Substitutions in a minibinder against a REase AHJR-like domain

The target is the REase AHJR-like domain-containing protein from a Syntrophomonadaceae bacterium.

Target sequence: MTGFVYYTILCRMIKKYQSQGYEIVTGKHPDYPDDIDHLLHSYRPDLVAHRNGSYLICDVETVETIDMNETIKHWELISNSKYSLDVALPINCYEHARSVAQKHQIQVLNWWKVLI

Starting binder: GELSEEERAREMIAAMRQLKRILNENDDADDDDGVLRLSPATRRKYMAFARAFQALVDRNGGRYKDSPKFQRFLARQ

A model of the two together, with the target as the first chain:
């Protein structure tokens, strides 16, 4: 079970986005509201940041989730939307995740590589 | 029991808030090329915290807001 790693990355990204001047719109953390506007309909993002009318959807992955079909479907959904896709993950997953995104022609705006 | 589930949800909420606090302390190890580090001070607190937090995550079915146990708790509020 790697849920601790997931939340570590989630909280680290909250810090990073806030340091860049973003407001956290929703996230899977108790300090932030649920996705009541359903930005991607039935899919609930891990973290959504907003600044100056622009939305970033950050997908948080771990070594256990990078290869799941659901991850790829979510990346496709976000990259085909009007929102930008960021991916945050442990640094040791980065090369594999980048290869998966390339294979599926997923455009990722920023890769956030967390060294834990 | 019911009290046990409610107590676990409260513990999970408190733990997630604590994790955010730990990761926000004096962490200036943001490097180029999108690599994000934990400062040495943050890492020490994080490692001391990690085992207890992993146990809480496990009891709540993995991811906090995705957990069926936690969703049932919210539905009772």
């Amino acid at each position: 079970m790697t849920g601790f790693v997931y939340y570590t990355i989630l909280c680290r990204m909250i810090k990073k986005y806030q340091s860049q001047g973003y407001e956290i719109v929703t996230g899977k953390h108790p300090d932030y509201p649920d996705d009541i506007d359903h930005l991607l309909h039935s899919y609930r993002p891990d973290l959504v940041a907003h600044r100056n009318g622009s939305y970033l959807i950050c997908d948080v992955e771990t070594v256990e989730t990078i290869d799941m079909n659901e991850t790829i479907k979510h990346w496709e959904l976000i990259s085909n939307s009007k929102y930008s896709l960021d991916v945050a993950l442990p640094i040791n997953c980065y090369e594999h995740a980048r290869s998966v995104a390339q294979k599926h022609q997923i455009q990722v705006l920023n890769w956030w590589k967390v060294l834990i | 029991g019911e009290l046990s589930e409610e107590e676990r949800a409260r513990e999970m909420i408190a733990a997630m808030r604590q994790l955010k606090r730990i990761l926000n302390e004096n962490d200036d190890a943001d490097d180029d090329d999108g690599v994000l580090r934990l400062s040495p001070a943050t890492r020490r607190k994080y490692m001391a915290f990690a085992r207890a937090f992993q146990a809480l995550v496990d009891r709540n079915g993995g991811r906090y807001k995705d957990s069926p146990k936690f969703q049932r708790f919210l539905a009772r509020q």

Every structure and binding outcome here comes from prediction, and none has been measured.

1. The first candidate changes the binder's V to L at position 35 and R to N at position 63. V35, on the strand, rests against target I91 and K113, while R63, in a loop, has no steady partner. The pair would seem to leave predicted affinity about where it was, so the starting design remains the baseline. L35 keeps target K113 but loses I91, suggesting that the latter contact is dispensable, and N63 stays unengaged.

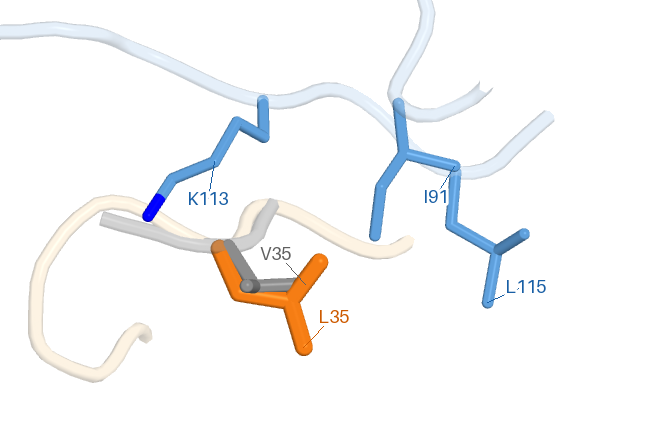
V to L at position 35, with the old side chain gray, the new one orange, and target I91, K113 and L115 blue. Only one of the repeated predictions is pictured each time, with dashes for its possible hydrogen bonds; the text counts only contacts that most of the models share.

2. Next come N to W at position 24 and Y to W at position 64. N24, in the first helix, lies against target K15, and the loop residue Y64 against target Y7. With these substitutions, computed affinity holds steady, and neither is kept. W24 spreads over target C11, I14 and K15, and W64 moves to target P30. Binder L19 and L23 lose some packing, which may cancel the gain.

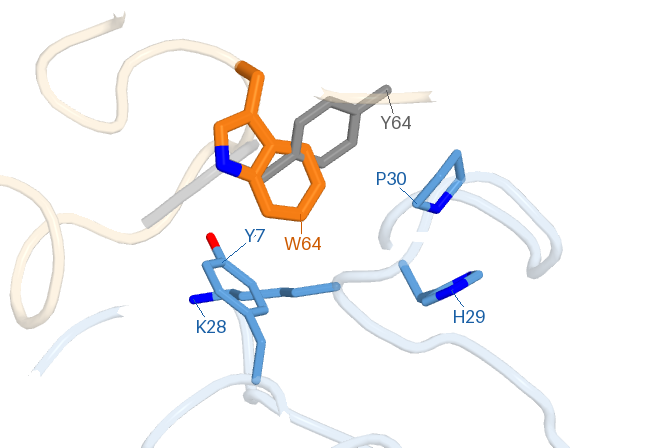
Y to W at position 64 near target Y7, K28, H29 and P30, with the old binder overlaid on the new pose.

3. This candidate takes R to G at position 63, removing a side chain with no lasting target contact. The predicted verdict is neutral for binding, and the baseline stands. G63 only grazes target G3 and Y7. Binder K65 picks up target Y6 and K28 as binder Y64 releases target Y7, so the loop appears to trade comparable contacts.

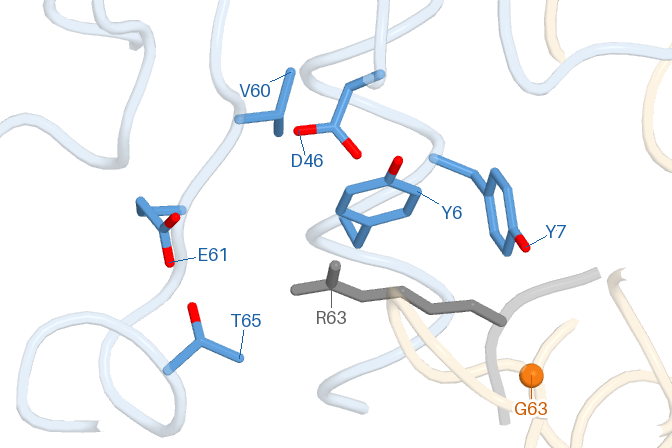
R to G at position 63, with target residues including Y6 and Y7.

4. Here the first helix takes L to V at position 23 and N to D at position 24. L23 sits against target T8 and C11, its backbone hydrogen-bonded to target K15, which N24 also touches. In this variant the binder's modelled hold is stronger, and it becomes the baseline. V23 meets target C11 and R12, D24 supplies the backbone bond to K15, and binder K20 settles onto target C11 and I14. A smaller side chain may seat the helix better, and an acid may suit this basic patch, but their contributions cannot be separated.

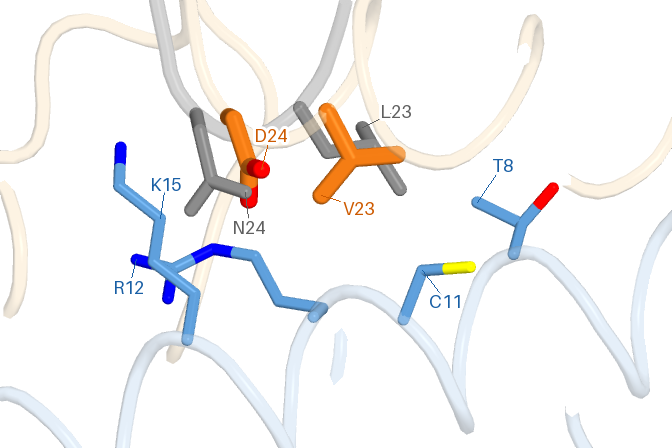
L to V at position 23 and N to D at position 24, beside target T8, C11, R12 and K15.

5. D to R at position 24 reverses the charge of the residue whose backbone bonds to target K15. Placed in the baseline, it seems unfavorable to predicted binding, and D24 stays. The backbone bond survives, but the pose shifts, parting binder I13 from target P30 and binder M16 from target H29. Repulsion from the target's basic patch is a plausible cause, since the bulky but uncharged tryptophan is tolerated in candidate 2.

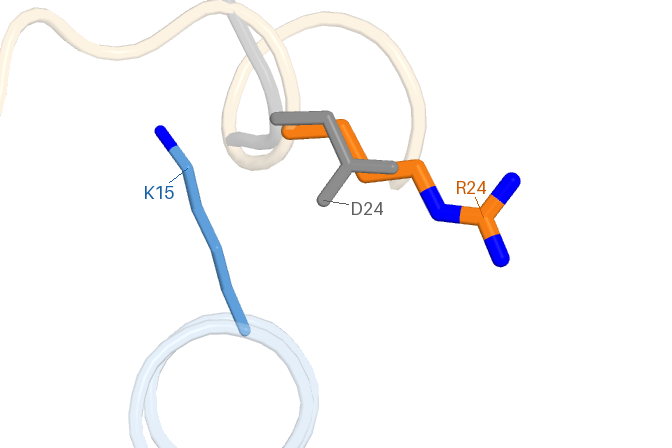
D to R at position 24, next to target K15.

6. R to V at position 63 replaces an arginine that makes only glancing contact in this baseline. The binder carrying it matches the baseline in computed binding and is set aside. V63 packs against target Y6 and Y7, but binder M12 loses target Y7 and binder A50 loses target M1, perhaps evening the balance.

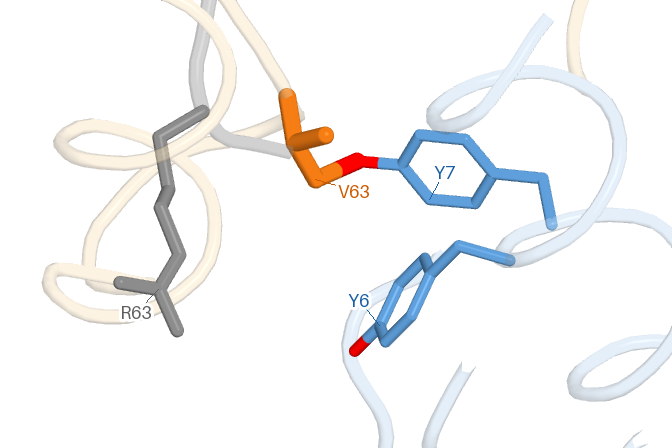
R to V at position 63 near target Y6 and Y7, with the old binder overlaid on the new pose.

7. D to T at position 31 alters a binder loop residue that forms a salt bridge with target R12. This would seem to leave predicted affinity lower, so the aspartate is retained. T31 finds no steady partner, and binder D28 stops packing against target K15. Binder D30 now bridges to target R12 and K16, apparently without making up the loss, so the placement of the charge probably matters.

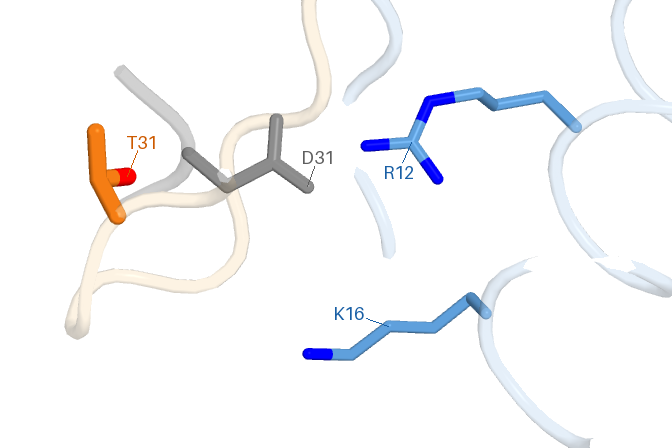
D to T at position 31, with target R12 and K16.

8. This candidate combines D to Q at position 28 with L to Q at position 36. D28 forms salt bridges with target R12 and K15. L36 nestles among target R12, K16, W112 and V114, its backbone paired with target K113 and L115. So modified, the binder falls in computed affinity, and both substitutions are dropped. Q28 is unengaged, Q36 holds only target R12, and the backbone pairing disappears. Lost charge, a lost hydrophobic anchor or both could be responsible.

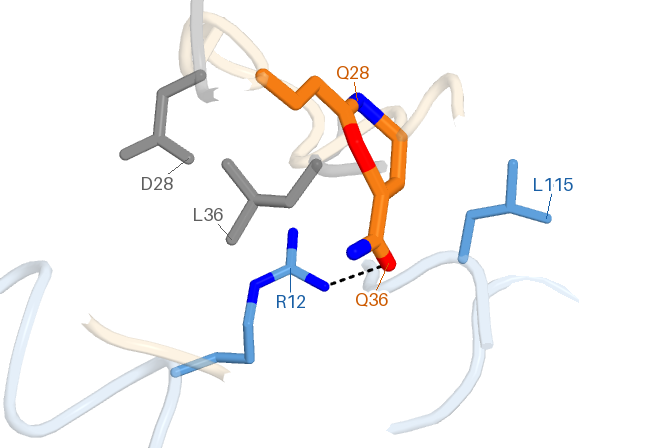
L to Q at position 36 and D to Q at position 28 near target R12 and L115, with the old binder overlaid on the new pose.

9. R to A at position 51 trims a second-helix residue that just brushes target M1. The prediction is neutral for binding, leaving the baseline in place. A51 is equally peripheral, and although binder A50 loses target M1, the long side chain appears to contribute little.

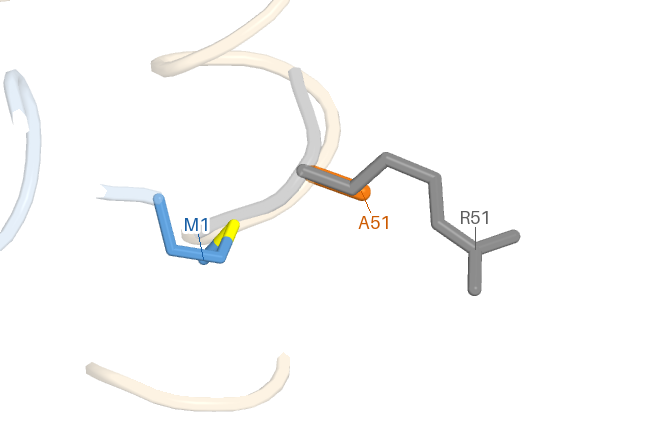
R to A at position 51, near target M1.

10. Now we have L to F at position 19 and Q to E at position 71. L19, in the first helix, contacts target F4 and Y7, while Q71, in the third, skims target K28 and R44. This variant's predicted hold is weaker, and it is not carried forward. F19 touches target F4, T8 and C11 but leaves Y7, and E71 forms a salt bridge with target K28. Binder D28 loses its bridges to target R12 and K15. The larger ring may unseat the helix and following loop, though the glutamate could share the blame.

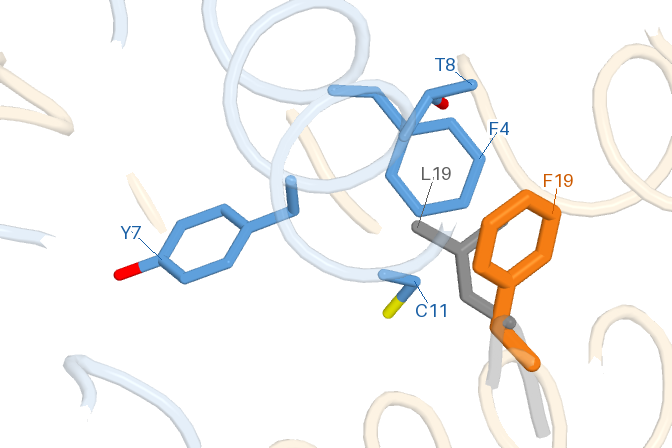
L to F at position 19, among target F4, Y7, T8 and C11.

11. Q to E at position 54 charges a second-helix residue that hydrogen-bonds to the target backbone from M1 through F4. In the baseline, this seems inconsequential for modelled binding, and Q54 stays. E54 still packs against target M1 and bonds to the backbone of G3 and F4. Either side chain can accept hydrogen bonds from the free amides at the start of a helix, which probably explains the tolerance.

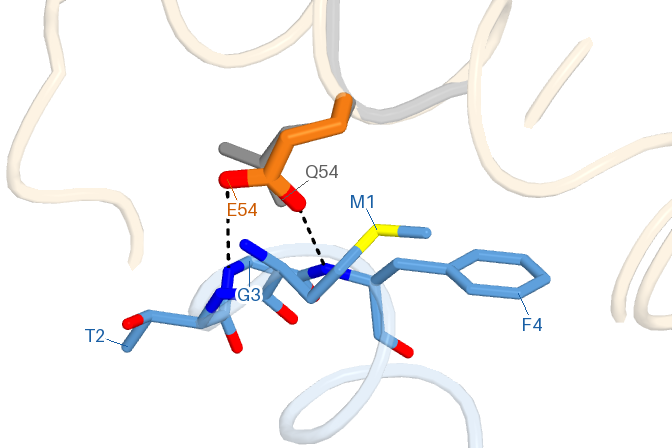
Q to E at position 54, with target M1, T2, G3 and F4.

12. This candidate pairs L to Y at position 19 with L to G at position 38. L19 lies against target F4 and Y7, and the strand residue L38 lightly touches target T8, R12 and L115. The resulting binder underperforms the baseline in predicted binding and is dropped. Y19 packs against and hydrogen-bonds to target T8 instead of the aromatic pair, and binder Y46 loses target F4. Again a ring may fit poorly here, although glycine could also loosen the strand.

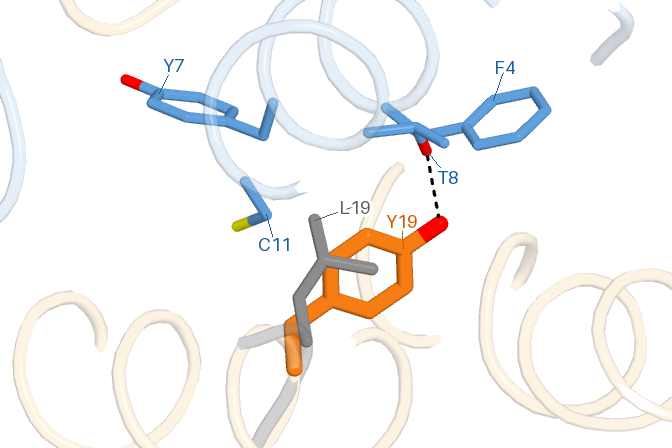
L to Y at position 19, among target F4, Y7, T8 and C11.

13. Next are L to A at position 36 and F to I at position 53. L36 sits among target R12, K16, W112 and V114, and F53, in the second helix, meets target F4 and Y7. Together they would seem to leave computed affinity far lower, and neither is kept. A36 merely grazes target R12 and loses its backbone pairing, I53 retains only target F4, and binder D28 loses its salt bridges. Shrinking hydrophobic side chains at separate sites probably removes too much support, though the cost of each is unknown.

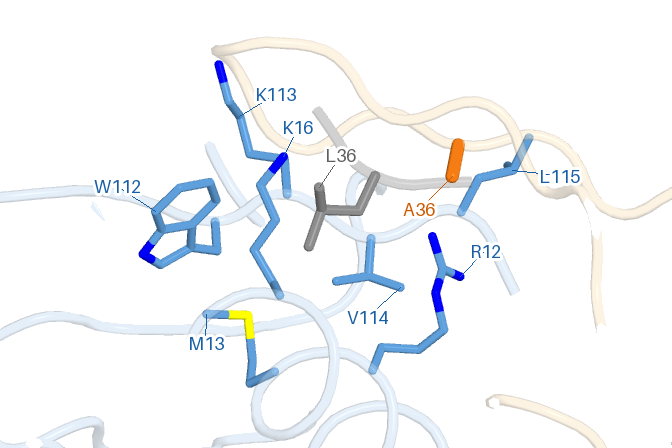
L to A at position 36, with target residues including R12, K16, W112 and V114.

14. V to L at position 35 returns on its own, replacing the valine that touches target I91 and K113. With this substitution, expected affinity holds steady, and the baseline is unchanged. As in the first candidate, L35 keeps only target K113, so either aliphatic side chain appears adequate.

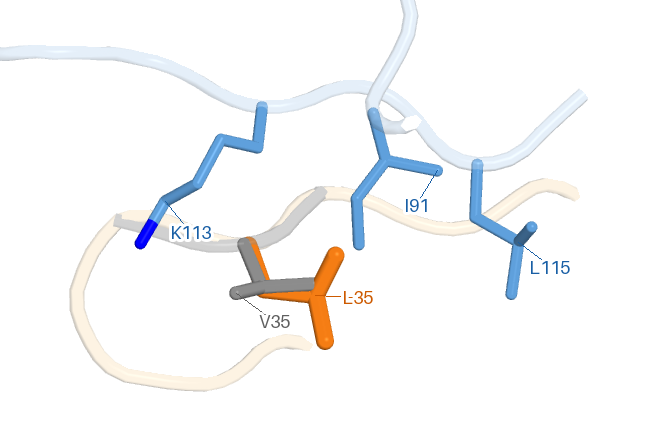
V to L at position 35, beside target I91, K113 and L115.

15. Y to S at position 64 removes a ring that contacts target T2, G3, Y6 and Y7. The computed verdict is neutral for binding, and Y64 stays. S64 gives up that packing and simply hydrogen-bonds to target Y7. The tyrosine's broad contact therefore seems to add less than its appearance suggests.

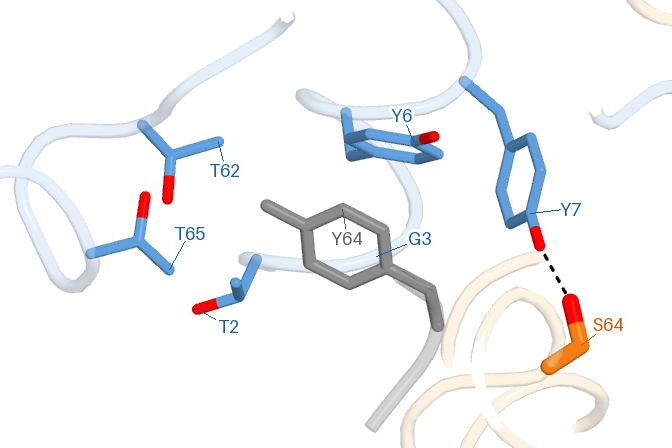
Y to S at position 64, with target residues including T2, G3, Y6 and Y7.

16. G to L at position 34 adds a side chain just before the strand, where glycine pairs with the backbone of target K113. In this variant the modelled hold is weaker, so glycine remains. L34 loses that bond and packs among target R12, K16, W112 and V114, while binder D31 loses its bridge to R12. This is the site that binder L36 fills in the baseline, so the new leucine may compete for it and pull the strand out of register.

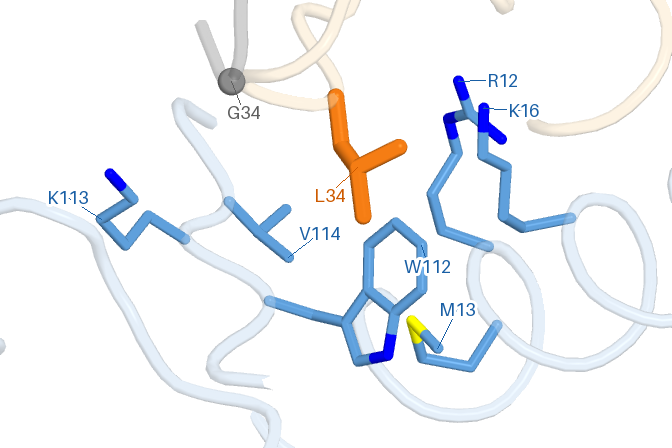
G to L at position 34 near target R12, K16, W112, K113 and V114, with the old binder overlaid on the new pose.

17. Y to L at position 46 changes a second-helix residue lying against target F4 and I116. Placed in the baseline, it seems favorable to predicted binding, and it is kept. L46 touches only target F4, but binder L19 regains target C11, the backbone of binder D33 bonds to target K113, and binder K65 reaches target R44. The smaller residue may let the surrounding interface settle, since its own contacts do not explain the gain.

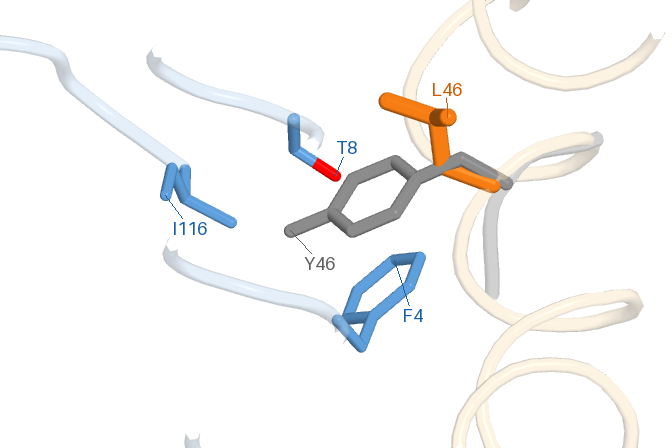
Y to L at position 46, with target F4, T8 and I116.

The best design overall is candidate 17, carrying L to V at position 23, N to D at position 24 and Y to L at position 46. It is predicted to bind far better than the starting design, and its interface is modelled with confidence.

Final binder: GELSEEERAREMIAAMRQLKRIVDENDDADDDDGVLRLSPATRRKLMAFARAFQALVDRNGGRYKDSPKFQRFLARQ

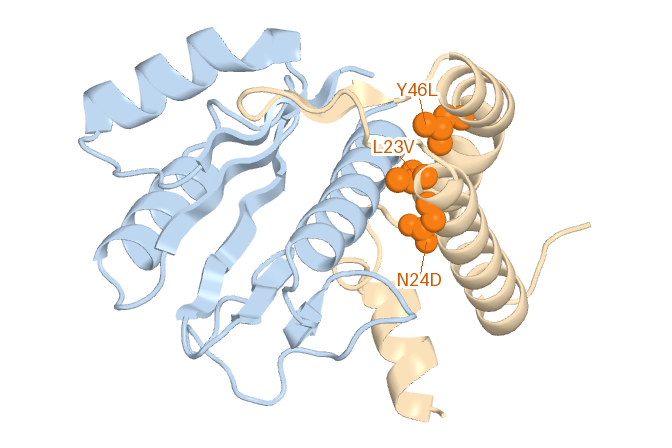
The final complex, with the target pale blue, the binder pale orange and the side chains that differ from the start as orange spheres.

The predictions favor a hydrophobic binder face, built from M16, L19, L46, A50 and F53, over target F4 and Y7. Moderate size seems to suit parts of this surface: leucine beats tyrosine at position 46, and V23, against target C11 and R12, helps when introduced with D24. Aromatic rings at position 19 look best avoided, although both come with a second substitution.

Opposite target R12, K15 and K16, the predictions favor acids at binder positions 24, 28 and 31. The clearest evidence is the cost of arginine at 24 and of threonine at 31. Along the target's K113 to L115 strand, they favor intact backbone pairing, with glycine at binder position 34 and leucine at 36 reaching target W112 and V114. A leucine at 34 is unfavorable, as are the paired substitutions that make 36 small or polar. Binder positions 35, 51, 54, 63 and 64 accept the substitutions tried with little predicted effect, so the priorities are the hydrophobic face, the acidic loop and the paired strand.